# Designing a minibinder against a glycosyl transferase family 28 domain

A phenylalanine on one of the target's helices marks this binding site, with a glutamate and an arginine close beside it. The target is a glycosyl transferase family 28 C-terminal domain-containing protein from Propionibacteriaceae, and the sequence here may be a single domain of it.

Target sequence: MRTDIVCTIGTDHHQFGRLLDWLDDWLEAHPQYRATTLVQHGQSRPSRLARNQSFMPWAELVEMMANCQVVITHAGPASLFEARAAGHLPICVPRDPGLEEIVDAHQQRFARLLARDELVALCENRADFEAALNRFVTDPASQVVEYDQNRVARTVANLDTIMAEFAAKRTRRRR

Starting binder, 65 residues in three helices: MKRIIKKLIKYAKKAVKKYEKRGNYDKASFLKEIIEYLEKLLKSGSIDSQLWEVTFVIDDVIKEE

In silico complex, binder last:
Amino acid sequence: MRTDIVCTIGTDHHQFGRLLDWLDDWLEAHPQYRATTLVQHGQSRPSRLARNQSFMPWAELVEMMANCQVVITHAGPASLFEARAAGHLPICVPRDPGLEEIVDAHQQRFARLLARDELVALCENRADFEAALNRFVTDPASQVVEYDQNRVARTVANLDTIMAEFAAKRTRRRR
Amino acid sequence: MKRIIKKLIKYAKKAVKKYEKRGNYDKASFLKEIIEYLEKLLKSGSIDSQLWEVTFVIDDVIKEE
């Protein structure tokens, strides 16, 4: 069975029904994607319209990301970095402590940090989520993260230097 | 590769201790989740493309005031 959209929301004990509602409403308007959308919902309630799996072994989740068209996820670093490694700009909806979706604001802070460098498609409201998902399913090239083998090789070769600068910078910068 | 990841984990763990002592629990939580991811990558052995981005994100977390 082909999977076009993978949505993973982690294993946090708090409900993330807001993202599931946004996705369900979108799938209601786009029935052609219902059978090809998989939601890994952890301890949250399942999607009403997509295929569901509460938990998935990490290797299976990575394989699903490699074989899908669009990744939607919370702001967990494993999911975000693996989506990017699979070539996807992930649609990122951070859990919000003000809505009792998580205990603190670290997901929002993390997602906003990544968005400044355009590493994720940050969606903090329904309108942004719907616009990103519409764009990514109609223009798949708009969300492709390209693997640059030369940049990776240079980064690996320079990692000790980067880490030395990293250690020095933590005491000198005001922000 | 494993040596480099272990180095990065070591630096990130030092930063976690620093931010916990300062009461900056959001930064500590970030770095702990990144450490967990790096430890997962260390076990899997299939890593090179992520190291660039993870390194810069750790640097950005530490530089953020």

That phenylalanine, target Phe81, initially meets binder Tyr37, Glu53, Val54 and Val57. All structures and changes in binding here come from computation, not measurement. Every substitution is in the binder, and each design is built from and compared with the best design so far.

## Glutamate 64 to lysine, glutamate 65 to lysine

This pair is predicted to weaken binding greatly, so the starting design stays. Binder Glu64 forms a salt bridge with target Arg109, which Glu65 only grazes. Lysines could turn that attraction into repulsion, but the variant cannot be placed reliably, so its contacts are unknown.

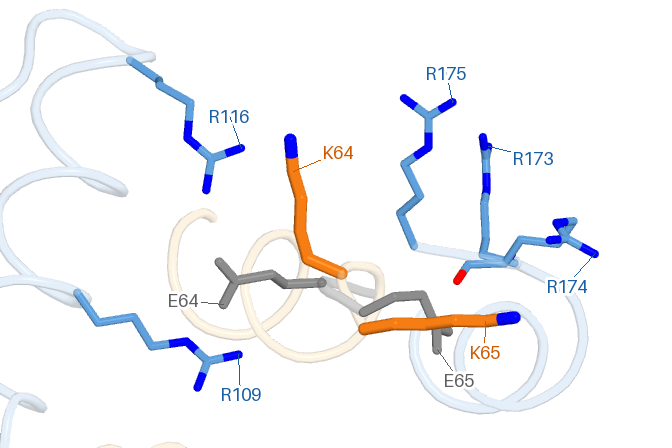
Glutamates 64 and 65 to lysine, overlaid on the earlier pose, with old side chains gray, new ones orange and target residues, including Arg109 and Arg116, blue. Only one of the repeated predictions is pictured each time, with dashes for its possible hydrogen bonds; the description keeps to bonds found in a majority of the models.

## Phenylalanine 30 to isoleucine, glutamate 53 to aspartate, valine 54 to threonine

Together these are predicted to stabilize the complex, and all three carry forward. Binder Phe30 rests on target Phe110, whereas Ile30 also meets His106 and Arg109, perhaps because its branched shape fits that helix better. The shorter Asp53 keeps the salt bridge to target Arg84, and Thr54 stays against target Phe81. No single substitution can take the credit.

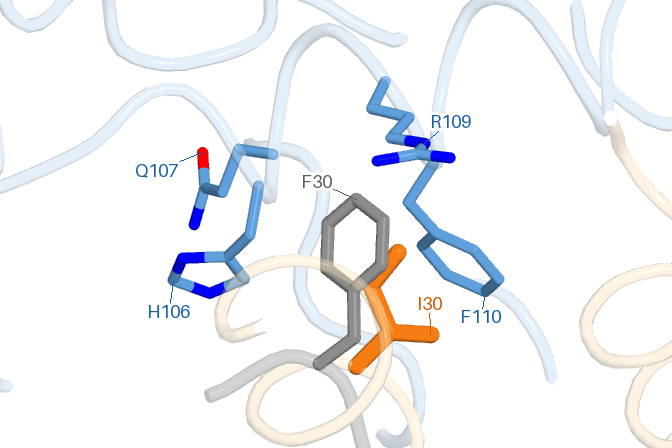
Phenylalanine 30 to isoleucine, beside target His106, Arg109 and Phe110.

## Isoleucine 34 to asparagine, aspartate 59 to methionine

Binding is predicted to strengthen, making this the best design so far. Binder Asp59 touches target Ile162, while Met59 also reaches Asn158 and Leu159, plausibly suiting this largely nonpolar patch better than a charge does. Asn34 keeps isoleucine's neighbours, target Pro77 and Phe110. Elsewhere, binder Asp26 gains hydrogen bonds to the target backbone at Ala105 and His106, although binder Lys7 loses its salt bridge.

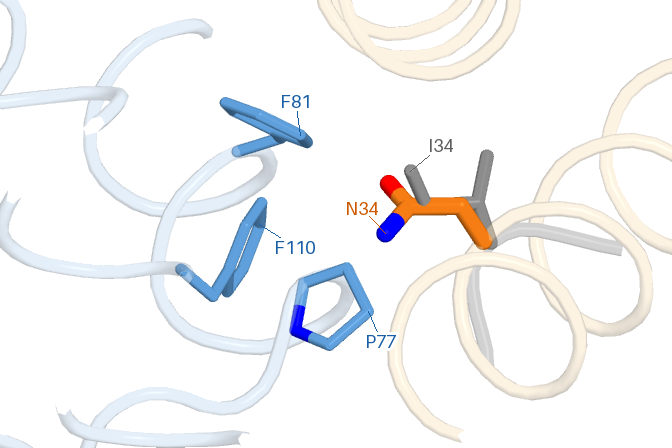
Isoleucine 34 to asparagine, with target Pro77, Phe81 and Phe110.

## Glutamine 50 to lysine, aspartate 53 to glutamate, phenylalanine 56 to lysine

Predicted binding hardly changes, and the substitutions are dropped. Binder Lys50 replaces a hydrogen bond to target Glu82 with a salt bridge, and Glu53 retains aspartate's partners. Lys56 trades packing against target Arg151 and Thr155 for a bridge to Asp117. The new charge pairs may only repay what is lost.

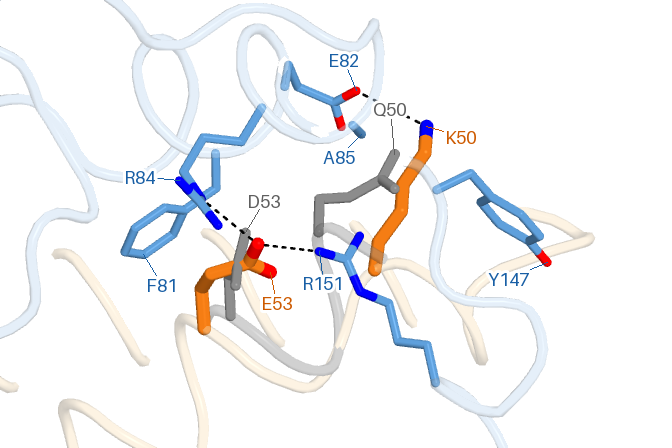
Aspartate 53 to glutamate and glutamine 50 to lysine, near target Phe81, Glu82, Arg84 and Arg151.

## Lysine 7 to arginine, isoleucine 30 to valine, threonine 54 to valine

The complex is predicted to be about as stable as before, so nothing carries forward. Binder Arg7 lies more fully against target Met163 than lysine does. Val30 and Val54 keep the partners of the residues they replace, which may explain why these conservative changes matter so little.

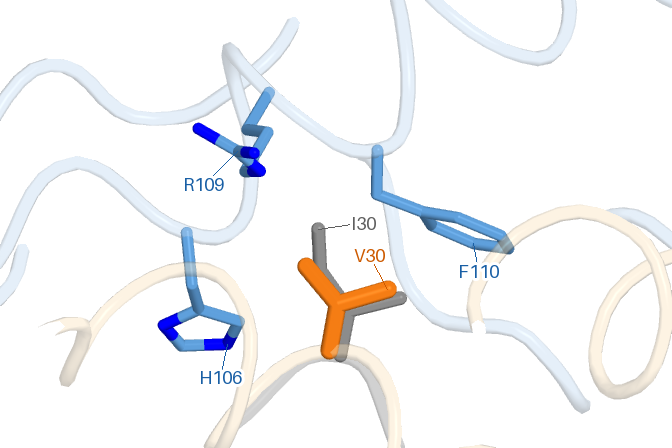
Isoleucine 30 to valine, with target His106, Arg109 and Phe110.

## Tyrosine 11 to leucine, serine 29 to glycine, aspartate 53 to serine

This design is predicted to destabilize the complex severely and is set aside. Binder Ser53 loses aspartate's salt bridges to target Arg84 and Arg151, along with its contact with Phe81. Leu11 gives up target Phe166 and Arg170, Gly29 loses a hydrogen bond to target Asp104, and the binder shifts. The missing carboxylate is a plausible cause, though all three positions lose contacts.

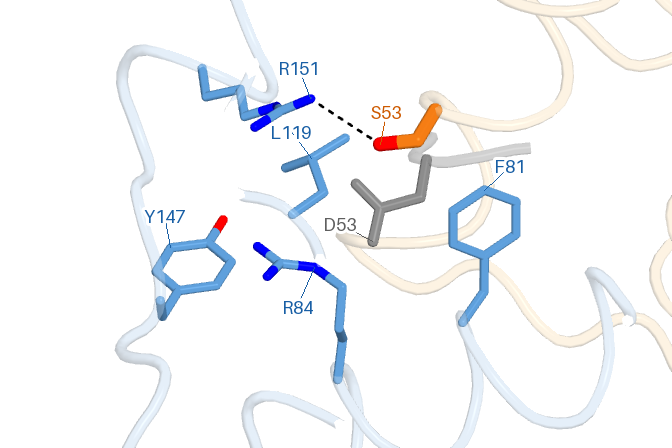
Aspartate 53 to serine, with target Phe81, Arg84 and Arg151.

## Serine 29 to alanine, isoleucine 30 to valine, aspartate 53 to glutamate

No appreciable change in binding is predicted, and the best design so far stands. Binder Ala29 cannot hydrogen bond to target Asp104 but still touches His106, suggesting that the serine hydroxyl is dispensable. Val30 keeps its neighbours, and Glu53 holds the bridge to target Arg84 while losing the one to Arg151.

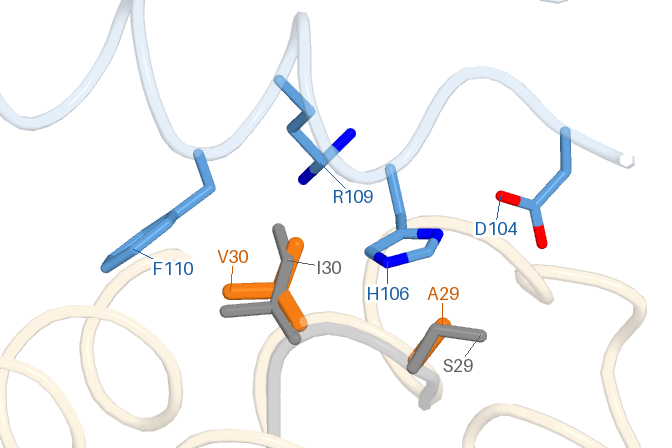
Isoleucine 30 to valine and serine 29 to alanine, beside target Asp104, His106, Arg109 and Phe110.

## Isoleucine 4 to phenylalanine, lysine 27 to aspartate, aspartate 60 to glycine

These leave predicted stability level and are not kept. Binder Asp27 turns a like-charge encounter with target Arg109 into a salt bridge. However, Gly60 loses the bridge to target Arg116, and Phe4 only brushes target Leu159 and Met163, where isoleucine sits closely. Gains and losses may cancel.

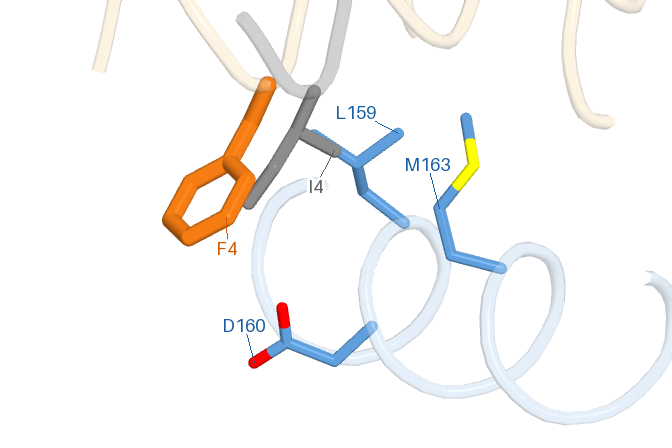
Isoleucine 4 to phenylalanine, near target Leu159, Asp160 and Met163.

## Isoleucine 4 to arginine, serine 49 to alanine

Binding is predicted to stay much the same, and neither substitution is retained. Binder Arg4 exchanges isoleucine's nonpolar contacts for a salt bridge with target Asp160, possibly an even trade. Ala49 keeps serine's contact with target Tyr147 and adds Ala85.

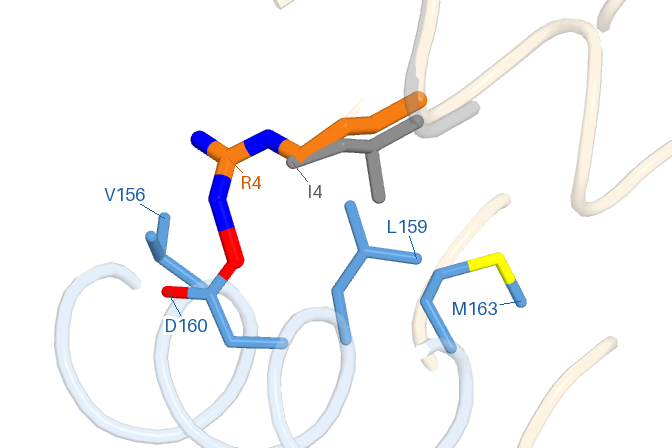
Isoleucine 4 to arginine, with target Val156, Leu159, Asp160 and Met163.

## Tyrosine 25 to isoleucine, glutamate 33 to methionine, lysine 40 to serine

The combination is predicted to weaken binding and is discarded. Binder Met33 adds contact with target Phe110 but loses glutamate's hydrogen bond to His106. Binder Asp26 also loses its bonds to the target backbone, while gaining a bridge to target Arg109. Positions 25 and 40 have little target contact before or after, so the lost hydrogen bonds are the likelier explanation.

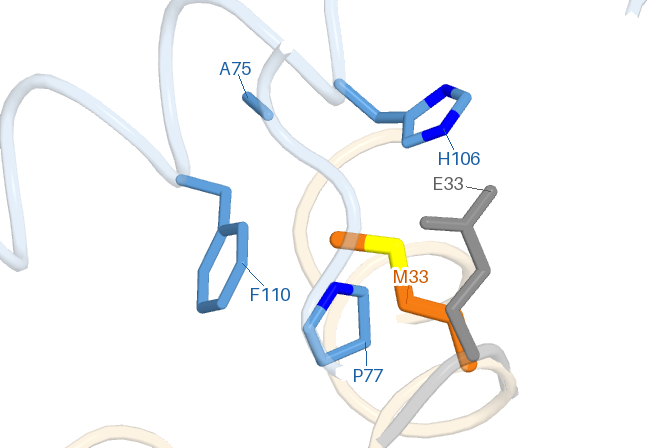
Glutamate 33 to methionine, among target Pro77, His106 and Phe110.

## Tyrosine 11 to phenylalanine, tyrosine 37 to phenylalanine

Removing both hydroxyls has little predicted effect on binding, and the tyrosines stay. Binder Phe11 loses a hydrogen bond to target Arg170, and Phe37 loses one to target Glu82. The first ring still meets target Phe166, and the second still covers target Pro77, Ala78, Phe81 and Glu82. Ring packing appears to matter more than these hydrogen bonds.

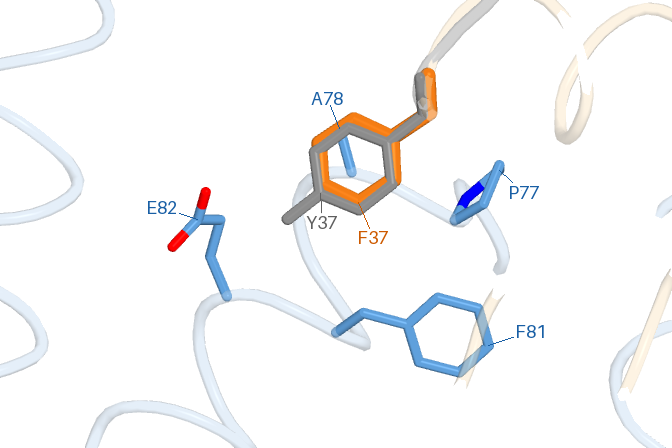
Tyrosine 37 to phenylalanine, with target Pro77, Ala78, Phe81 and Glu82.

## Isoleucine 4 to lysine, lysine 40 to phenylalanine, serine 49 to leucine

This set is predicted to strengthen binding and becomes the best design so far. Binder Phe40 settles against target Trp58, where lysine has no lasting contact. Leu49 extends beyond target Tyr147 to Arg84 and Ala85. Lys4 leaves target Met163 but keeps Leu159 and pairs with Asp160. Added nonpolar burial probably helps, though the three contributions cannot be separated.

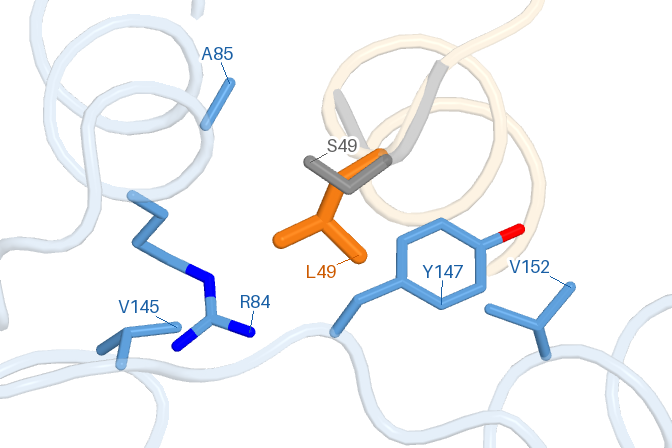
Serine 49 to leucine, beside target Arg84, Ala85 and Tyr147.

## Asparagine 34 to isoleucine, aspartate 53 to glutamate

Restoring these starting residues is predicted to destabilize the complex greatly, so Asn34 and Asp53 remain. Local contacts do not explain the drop: binder Ile34 still meets target Pro77 and Phe110, and Glu53 still pairs with target Arg84. Binder Asp26 does lose its hydrogen bonds to the target backbone. Since earlier designs tolerate Glu53, suspicion falls on position 34 or on the combination.

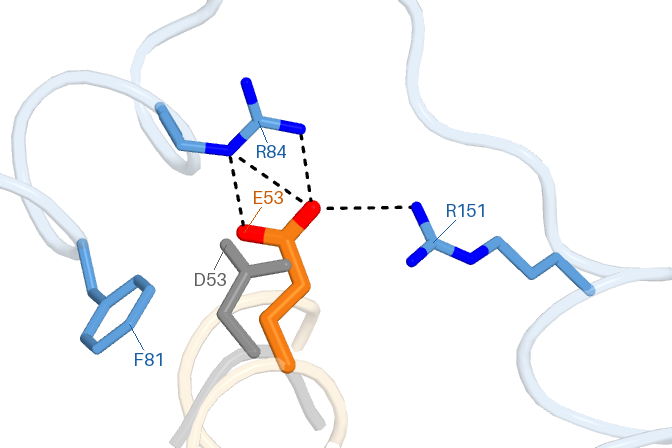
Aspartate 53 to glutamate, with target Phe81, Arg84 and Arg151.

## Lysine 4 to proline, glutamate 33 to arginine, aspartate 53 to asparagine

Much weaker binding is predicted, and none of these carries forward. The variant has no dependable bound arrangement, so only the old contacts offer clues. Binder Pro4 and Asn53 lack the charges that pair with target Asp160 and Arg84, and proline may disturb the first helix. Arg33 puts a long, positive side chain where glutamate hydrogen bonds to target His106.

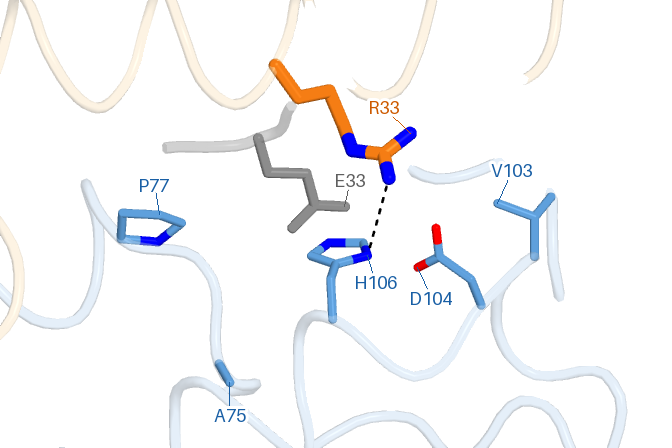
Glutamate 33 to arginine, near target Pro77, Asp104 and His106.

## Tyrosine 11 to leucine, lysine 27 to glutamate, aspartate 60 to asparagine

Predicted stability is essentially unchanged, and the design is not adopted. Binder Leu11 keeps tyrosine's contact with target Phe166, so a ring seems unnecessary here. Glu27 forms a salt bridge where lysine sits near the like charge of target Arg109, and Asn60 makes fuller contact with target Leu113. Once again, a design with an acid at position 27 shows no net gain.

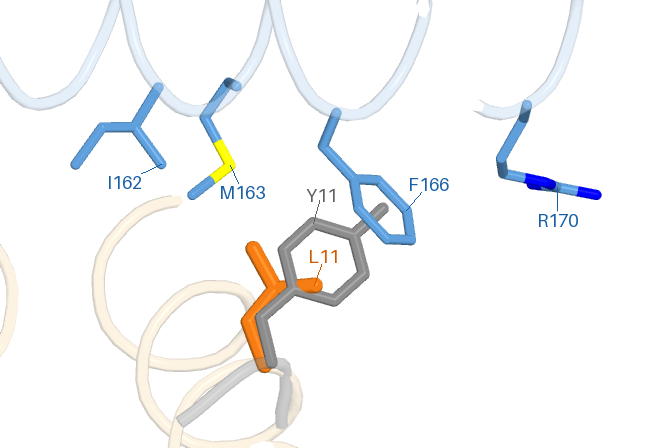
Tyrosine 11 to leucine, with target Met163, Phe166 and Arg170.

## Tyrosine 37 to asparagine, leucine 49 to glutamate, aspartate 53 to serine

These substitutions are predicted to destabilize the complex sharply and are dropped. The new contacts are too uncertain to describe. The binder gives up its ring against target Pro77 and Phe81, its leucine against target Ala85 and Tyr147, and its charge opposite target Arg84. Any of these losses could contribute.

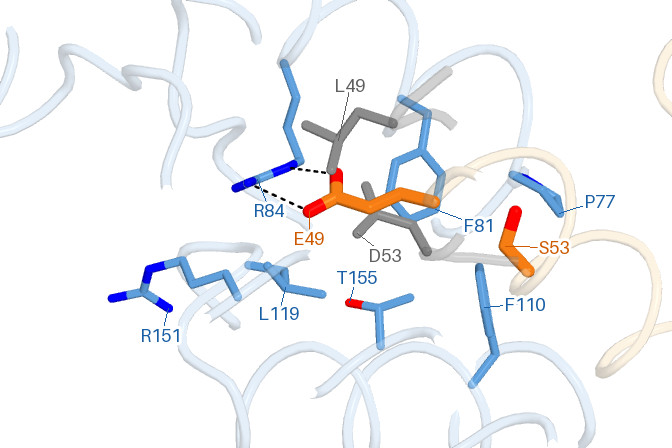
Leucine 49 to glutamate and aspartate 53 to serine, near target Phe81, Arg84 and Arg151.

## Lysine 27 to methionine, glutamate 33 to valine, tyrosine 37 to lysine

Binding is predicted to weaken greatly, leaving the best design so far in place. The variant's position on the target is unresolved. Binder Val33 cannot supply glutamate's hydrogen bond to target His106, and Lys37 replaces the ring beside target Phe81 with a flexible, charged chain. These costs presumably outweigh any relief from removing Lys27's charge near target Arg109.

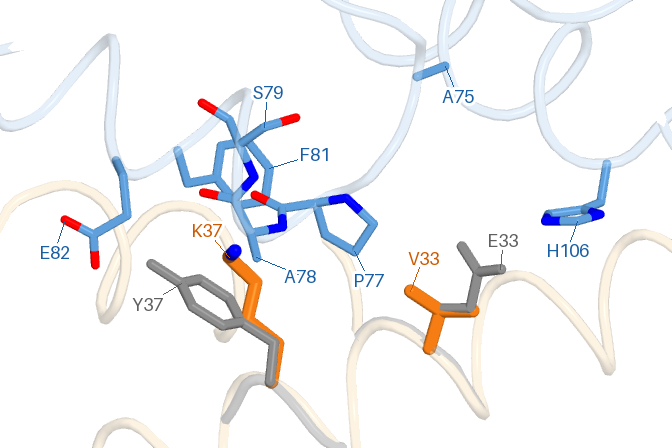
Tyrosine 37 to lysine and glutamate 33 to valine, overlaid on the earlier pose, with target Pro77, Phe81, Glu82 and His106.

## What this target wants from a binder

The best design overall is the one that introduces Lys4, Phe40 and Leu49 while inheriting Ile30, Asn34, Asp53, Thr54 and Met59. It is predicted to bind far more strongly than the starting design.

Final sequence: MKRKIKKLIKYAKKAVKKYEKRGNYDKASILKENIEYLEFLLKSGSIDLQLWDTTFVIMDVIKEE

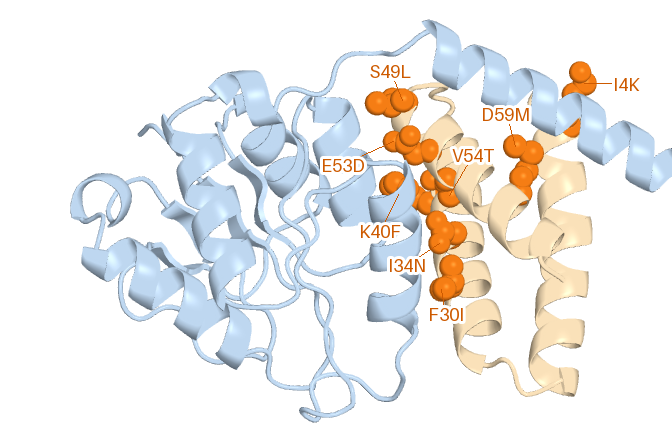
The whole final complex, with the target pale blue, the binder pale orange and side chains that differ from the start as orange spheres.

The predictions favor surrounding target Phe81 with binder positions 37, 50, 53, 54 and 57. Position 37 suits an aromatic ring, with or without a hydroxyl, and 54 accepts threonine or valine. Position 53 suits an acid facing target Arg84, with aspartate the safer choice.

Near target Pro77, His106 and Phe110, they favor a branched nonpolar residue at binder position 30, glutamate at 33 and asparagine at 34. The improved designs also place nonpolar side chains at 40, 49 and 59, against target Trp58, Tyr147 and Leu159 respectively, and lysine at 4 beside target Asp160.

The predictions disfavor removing the acid at binder position 33 or 53, replacing the ring at 37 with a polar chain, or making 64 and 65 positive. Extra salt bridges from positions 27, 50 and 56 bring no evident benefit. Because every design changes several residues, each of these preferences is an inference from combinations.